A nanobody against an Enterococcus PTS EIIB domain

The surface covered by this nanobody took in a loop bearing exposed aromatic side chains, a stretch of beta strand, and neighbouring helices rich in lysine and glutamine. It belonged to a PTS EIIB type-3 domain-containing protein from Enterococcus. Every structure and binding outcome described here was predicted by computation, and none was measured.

Target sequence: MSIQNVLLLQEHPFKWNSPPRILANILKGEFDSNHLRIKVADYQKLKQQKVSANLILIEPTAKYLKPHVERLYGNQAKVEVMELNAYTALNAPLLIQQIQENLT

Starting nanobody: EVQLVESGGGLVQPGGSLRLSCAASGYTSSIYAVGWYRQAPGKGREFVAAILWDGSTYYADSVKGRFTISRDNSKNTVYLQMNSLRAEDTAVYYCAAELLDDWDIDYWGQGTQVTVSS

Numbering runs sequentially along each chain and follows no antibody scheme. The starting design could not be placed on the target with confidence. Each step made one or two replacements in the best design so far.

The first step was Y32R/L100I, in the binder's CDR1 and CDR3, and this variant was predicted to engage the target less tightly than the start. It exchanged an aromatic ring for a flexible positive side chain and moved the branch point of a leucine. Neither design had a trustworthy pose, so contacts could not explain the loss.

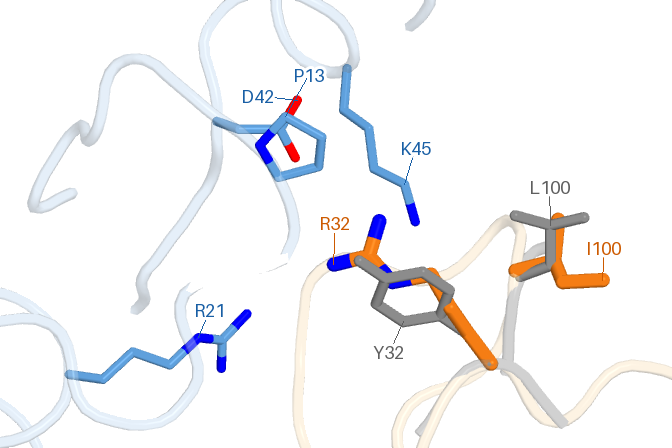
Y32R/L100I near target P13, R21, D42 and K45, with the old binder laid onto the new pose, old side chains in gray, new ones in orange and target residues in blue. Each close-up shows one of several predicted models, with close polar atoms joined by dashes; the description keeps to bonds found in a majority of the models.

Y32M/E98L came next and was a setback in predicted binding. It removed the CDR1 tyrosine's ring and hydroxyl together with a negative charge in CDR3. The placement remained uncertain, and the start was retained.

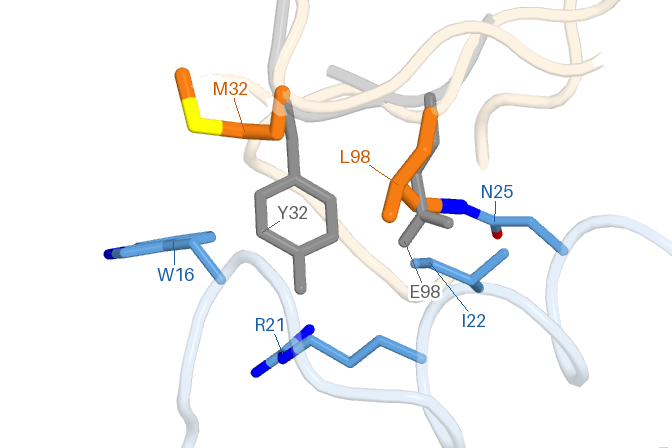
Y32M/E98L near target W16, R21, I22 and N25, with the old binder laid onto the new pose.

Y32L/D104E made the binder less sticky toward the target in the model. The CDR3 replacement kept its charge and only lengthened the side chain, while leucine left position 32 with no polar group. Again there was no reliable interface to inspect.

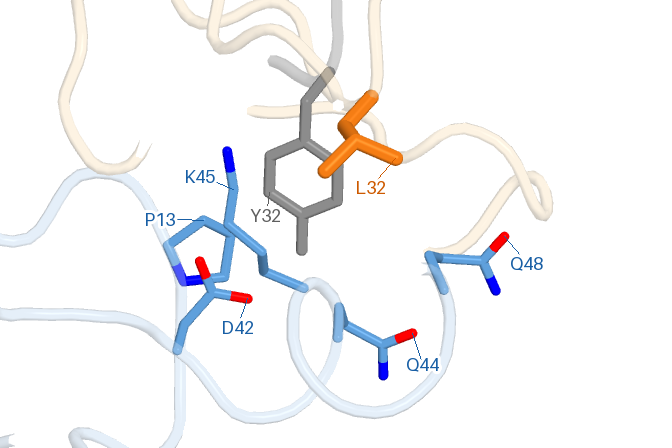
Y32L beside target P13, D42, Q44, K45 and Q48.

The binder bearing Y32I/D104N was expected to hold the target more weakly than the start. Here the CDR3 aspartate became a neutral amide, but with the tyrosine replaced too and the pose unresolved, that change could not be judged separately.

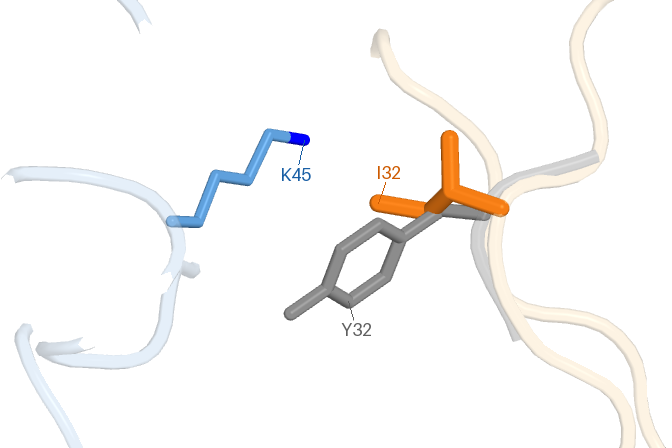
Y32I near target K45, with the old binder laid onto the new pose.

For computed binding, Y32V/W103L was a step backward. Two large aromatics gave way to smaller aliphatic residues, and no dependable pose emerged. Every variant so far had lost Y32, which hinted that it mattered, although each had carried a second replacement.

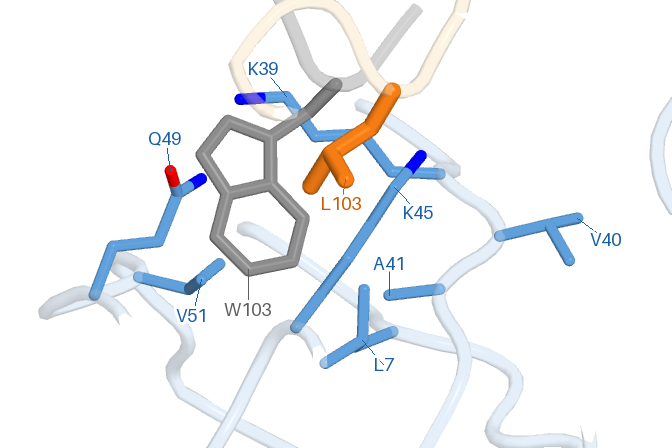
W103L among target L7, K39, V40, A41, K45, Q49 and V51.

Y58R/L99I, in CDR2 and CDR3, lowered the predicted grip on the target. It added positive charge against a protein already rich in lysine, but without a credible placement repulsion was only a guess. The start remained the best design so far.

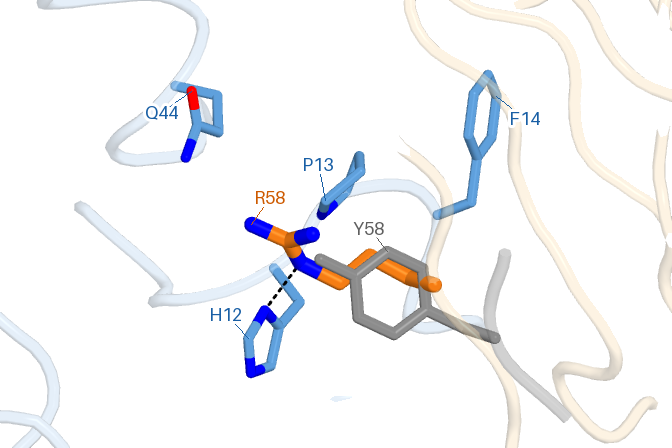
Y58R near target H12, P13, F14 and Q44.

With V34M/D104W, the binder was predicted to engage the target more tightly than the start, and both replacements were carried forward. There was now a pose firm enough to read. The binder's W104, in CDR3, lay against target K28 on a helix and I38 on the strand, while M34 in CDR1 only grazed target W16. A tryptophan ring suits an isoleucine and the aliphatic stem of a lysine, but the two replacements arrived together and neither could take the credit alone.

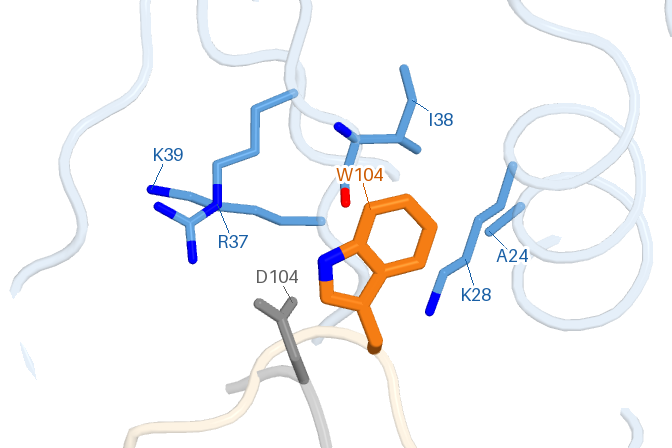
D104W beside target A24, K28, R37, I38 and K39.

L100W/W104N improved modelled binding over the best design so far and was kept. In CDR3, L100 had rested against target Q49 alone. W100 spread over K45, Q48 and Q49, and its backbone hydrogen-bonded to K45 and Q49. Meanwhile N104 gave up the tryptophan's packing for a hydrogen bond to the backbone of target I38. A broad ring could plausibly cover the long lysine and glutamine side chains better than leucine, though the shares of the gain were not separable. Bulk at 104 was evidently dispensable in this combination.

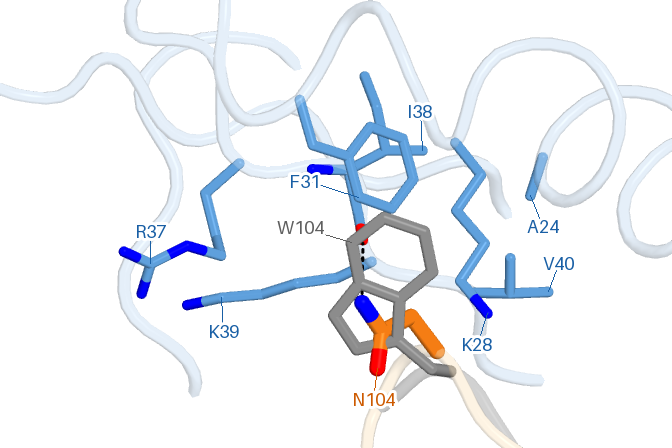
W104N beside target A24, K28, F31, R37, I38, K39 and V40.

Y32F left the binder far less sticky in the prediction and was discarded. The tyrosine had sat against target P13, D42 and K45, hydrogen-bonding to D42 and to the K45 backbone. Phenylalanine still met D42 and K45 and reached Q44, but those bonds and the P13 contact were gone. CDR3 was disturbed as well: the binder's W103 lost its backbone pairing with target V40, and N104 bonded to the V40 backbone instead. Since only a hydroxyl had been removed, that group appeared to help fix the whole interface in position.

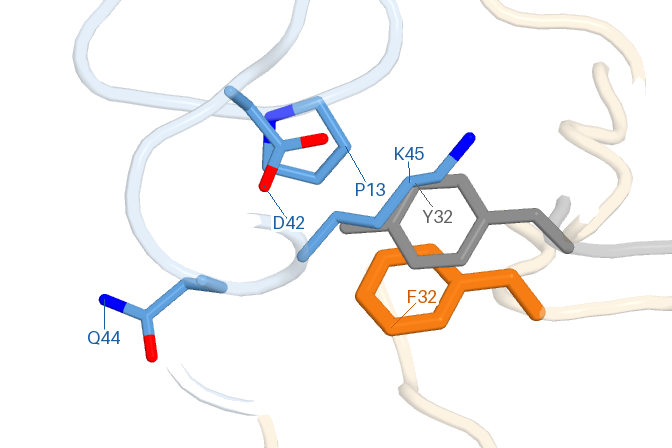
Y32F beside target P13, D42, Q44 and K45.

The binder carrying Y32N was computed to engage the target far less tightly than the best design so far, and it no longer settled into a reliable pose. Asparagine can hydrogen-bond, but it is probably too short to reach target D42 and the K45 backbone as tyrosine had, and it has no ring to lay against P13.

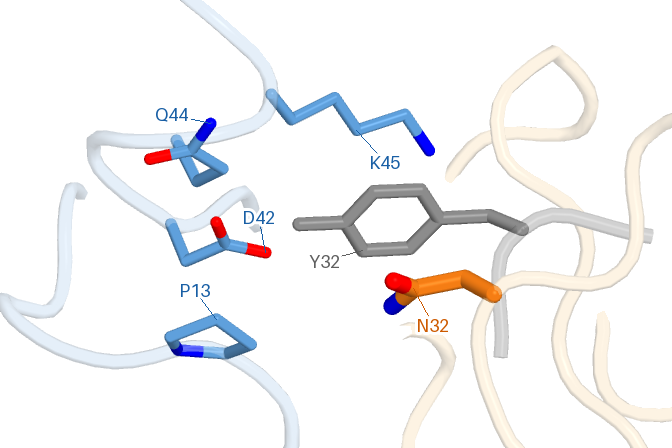
Y32N near target P13, D42, Q44 and K45.

In terms of predicted binding, G35L was a large step backward. The binder's G35, at the end of CDR1, had made only glancing contact with target W16, and with leucine there the placement became uncertain. The glycine probably left room that a side chain would fill, either for the target's tryptophan or within the nanobody itself.

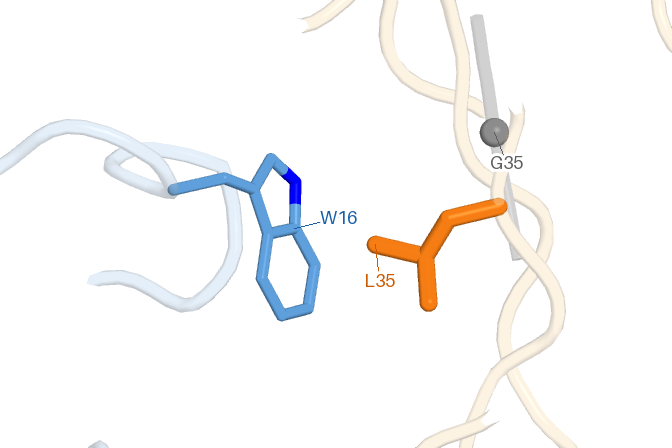
G35L next to target W16.

D106N made the modelled binder stickier and was carried forward. This CDR3 aspartate had lain against target W16 and R21, forming a salt bridge with the arginine. Asparagine kept only the W16 contact, and the binder's N104 also lost its hydrogen bond to target I38. Those losses did not explain a gain. Possibly a neutral amide was easier to bury beside the tryptophan than a carboxylate.

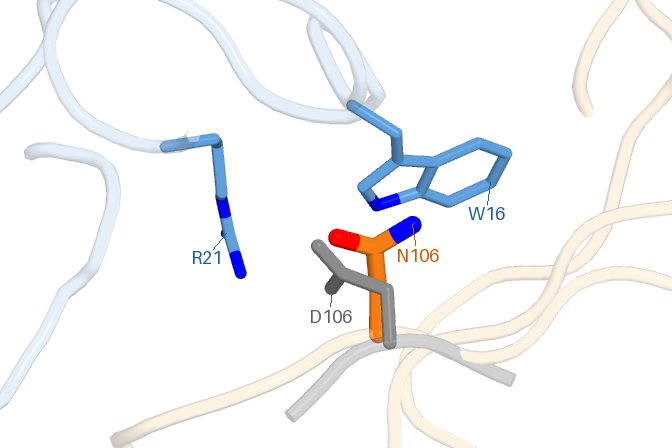
D106N beside target W16 and R21.

With Y32H/Y58W, the binder was expected to hold the target far more weakly than the best design so far. Y32 had supplied its hydrogen bonds to target D42 and K45, and Y58 in CDR2 had rested on target F14. The variant had no convincing pose. Histidine's shorter reach could have been enough to cause this, given the other results at 32, so the effect of tryptophan at 58 remained unknown.

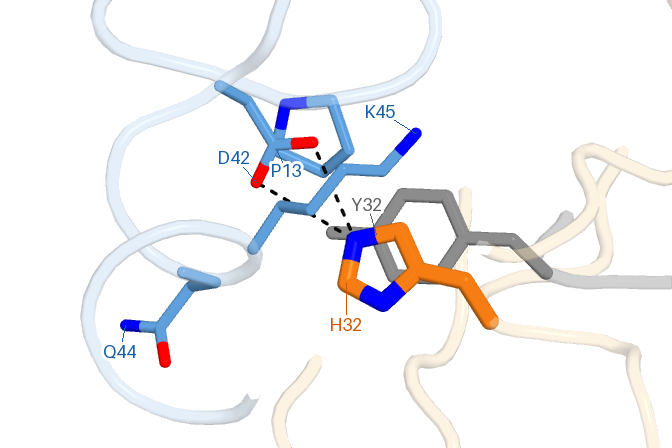
Y32H near target P13, D42, Q44 and K45.

L52D/Y58A was a major setback for computed binding. These CDR2 residues had covered the target's loop, L52 against P13 and Y58 against F14, and after the replacements the binder could not be placed reliably. A carboxylate beside proline and a mere methyl beside phenylalanine would both be poor partners for a nonpolar patch, and either or both could have been responsible.

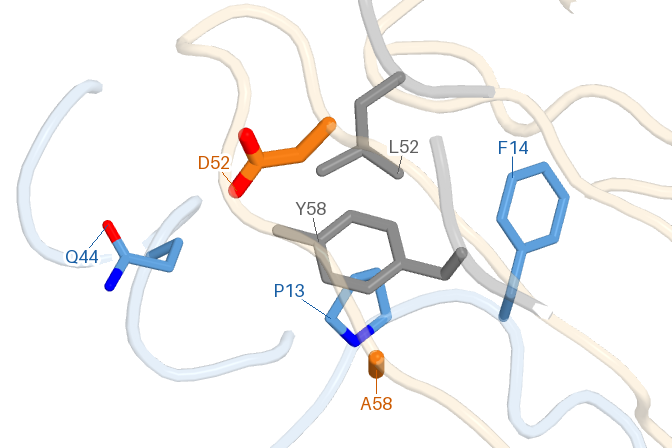
L52D/Y58A near target P13, F14 and Q44.

I105G raised the binder's predicted stickiness and joined the best design so far. The CDR3 isoleucine had only brushed target R21, N25 and K28, and glycine was similarly peripheral, just reaching R21, K28 and V40. Such light contacts explained little. Removing a branched side chain may have relieved crowding or let the loop bend more comfortably.

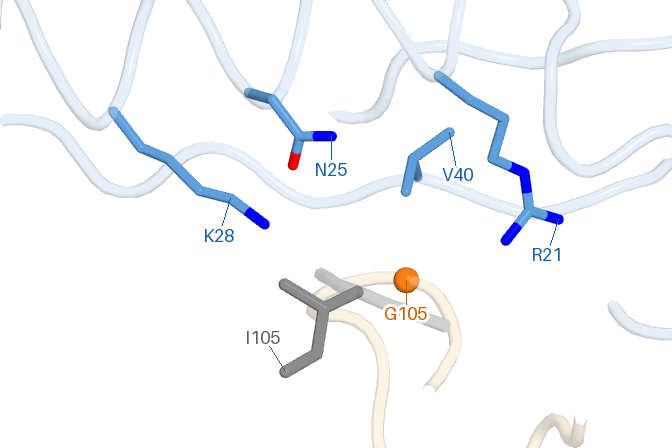
I105G near target R21, N25, K28 and V40.

The binder bearing N106M was predicted to engage the target far less tightly than the best design so far. Asparagine had touched only target W16, whereas methionine also reached F14 and K15. The surrounding contacts were rearranged, however. Binder A33 and A96 lost W16 and Y58 lost F14, while A33 and Y37 picked up F14 and the binder's R45 met W16. The longer side chain seemed to have displaced the target's aromatic loop from a better seat.

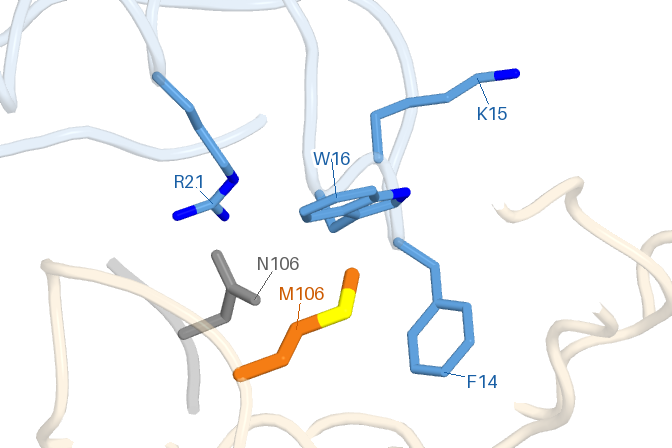
N106M beside target F14, K15, W16 and R21.

L52I was neither a gain nor a loss in modelled binding, and leucine was retained. In CDR2, L52 had contacted target P13 and F14, while isoleucine touched only P13. This suggested some tolerance for shape at a position that stayed hydrophobic.

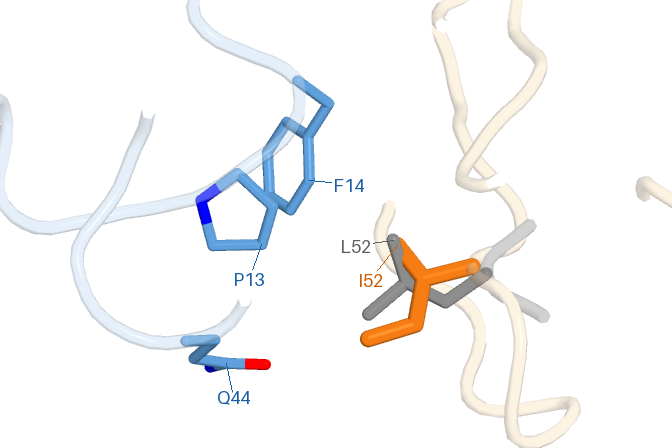
L52I beside target P13, F14 and Q44.

The best design overall carried V34M/L100W/D104N/I105G/D106N. It was predicted to bind far better than the start, with a confidently modelled interface.

Final nanobody: EVQLVESGGGLVQPGGSLRLSCAASGYTSSIYAMGWYRQAPGKGREFVAAILWDGSTYYADSVKGRFTISRDNSKNTVYLQMNSLRAEDTAVYYCAAELWDDWNGNYWGQGTQVTVSS

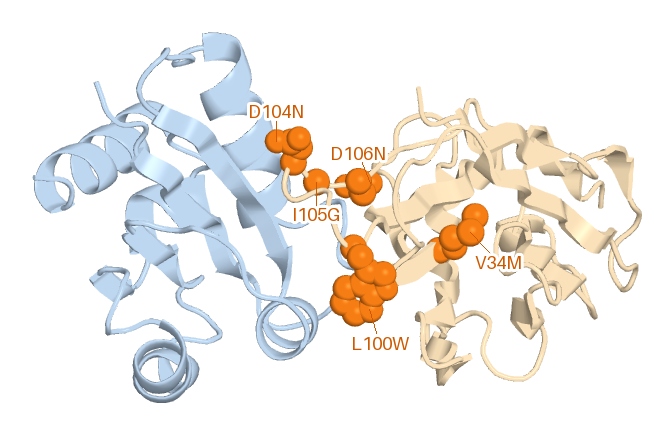
The final complex, with the target in pale blue, the binder in pale orange and side chains that differ from the start as orange spheres.

Taken together, the predictions favored a binder that enclosed the target's aromatic loop. Target W16 was surrounded by binder A33, Y37, A96, E98, N106 and W108, and target F14 by F47, A50, L52 and Y58, so framework residues shared the work with the CDRs. The preferred arrangement had glycine at 35, a compact neutral amide at 106, leucine or isoleucine at 52, and tyrosine retained at 58.

At target D42 and K45, the models called for tyrosine at binder position 32, with both its reach and its hydroxyl. In CDR3, the favored design set E98 in salt bridges with target R21 and K45, despite the nearby like charge of D42. It laid W100 over K45, Q48 and Q49, paired the backbone of W103 with V40, and followed these with asparagine at 104 and glycine at 105. The predictions argued against replacing Y32, adding bulk at 35 or 106, and stripping the nonpolar cover from target P13 and F14. Extra contacts or a salt bridge did not by themselves make a design better.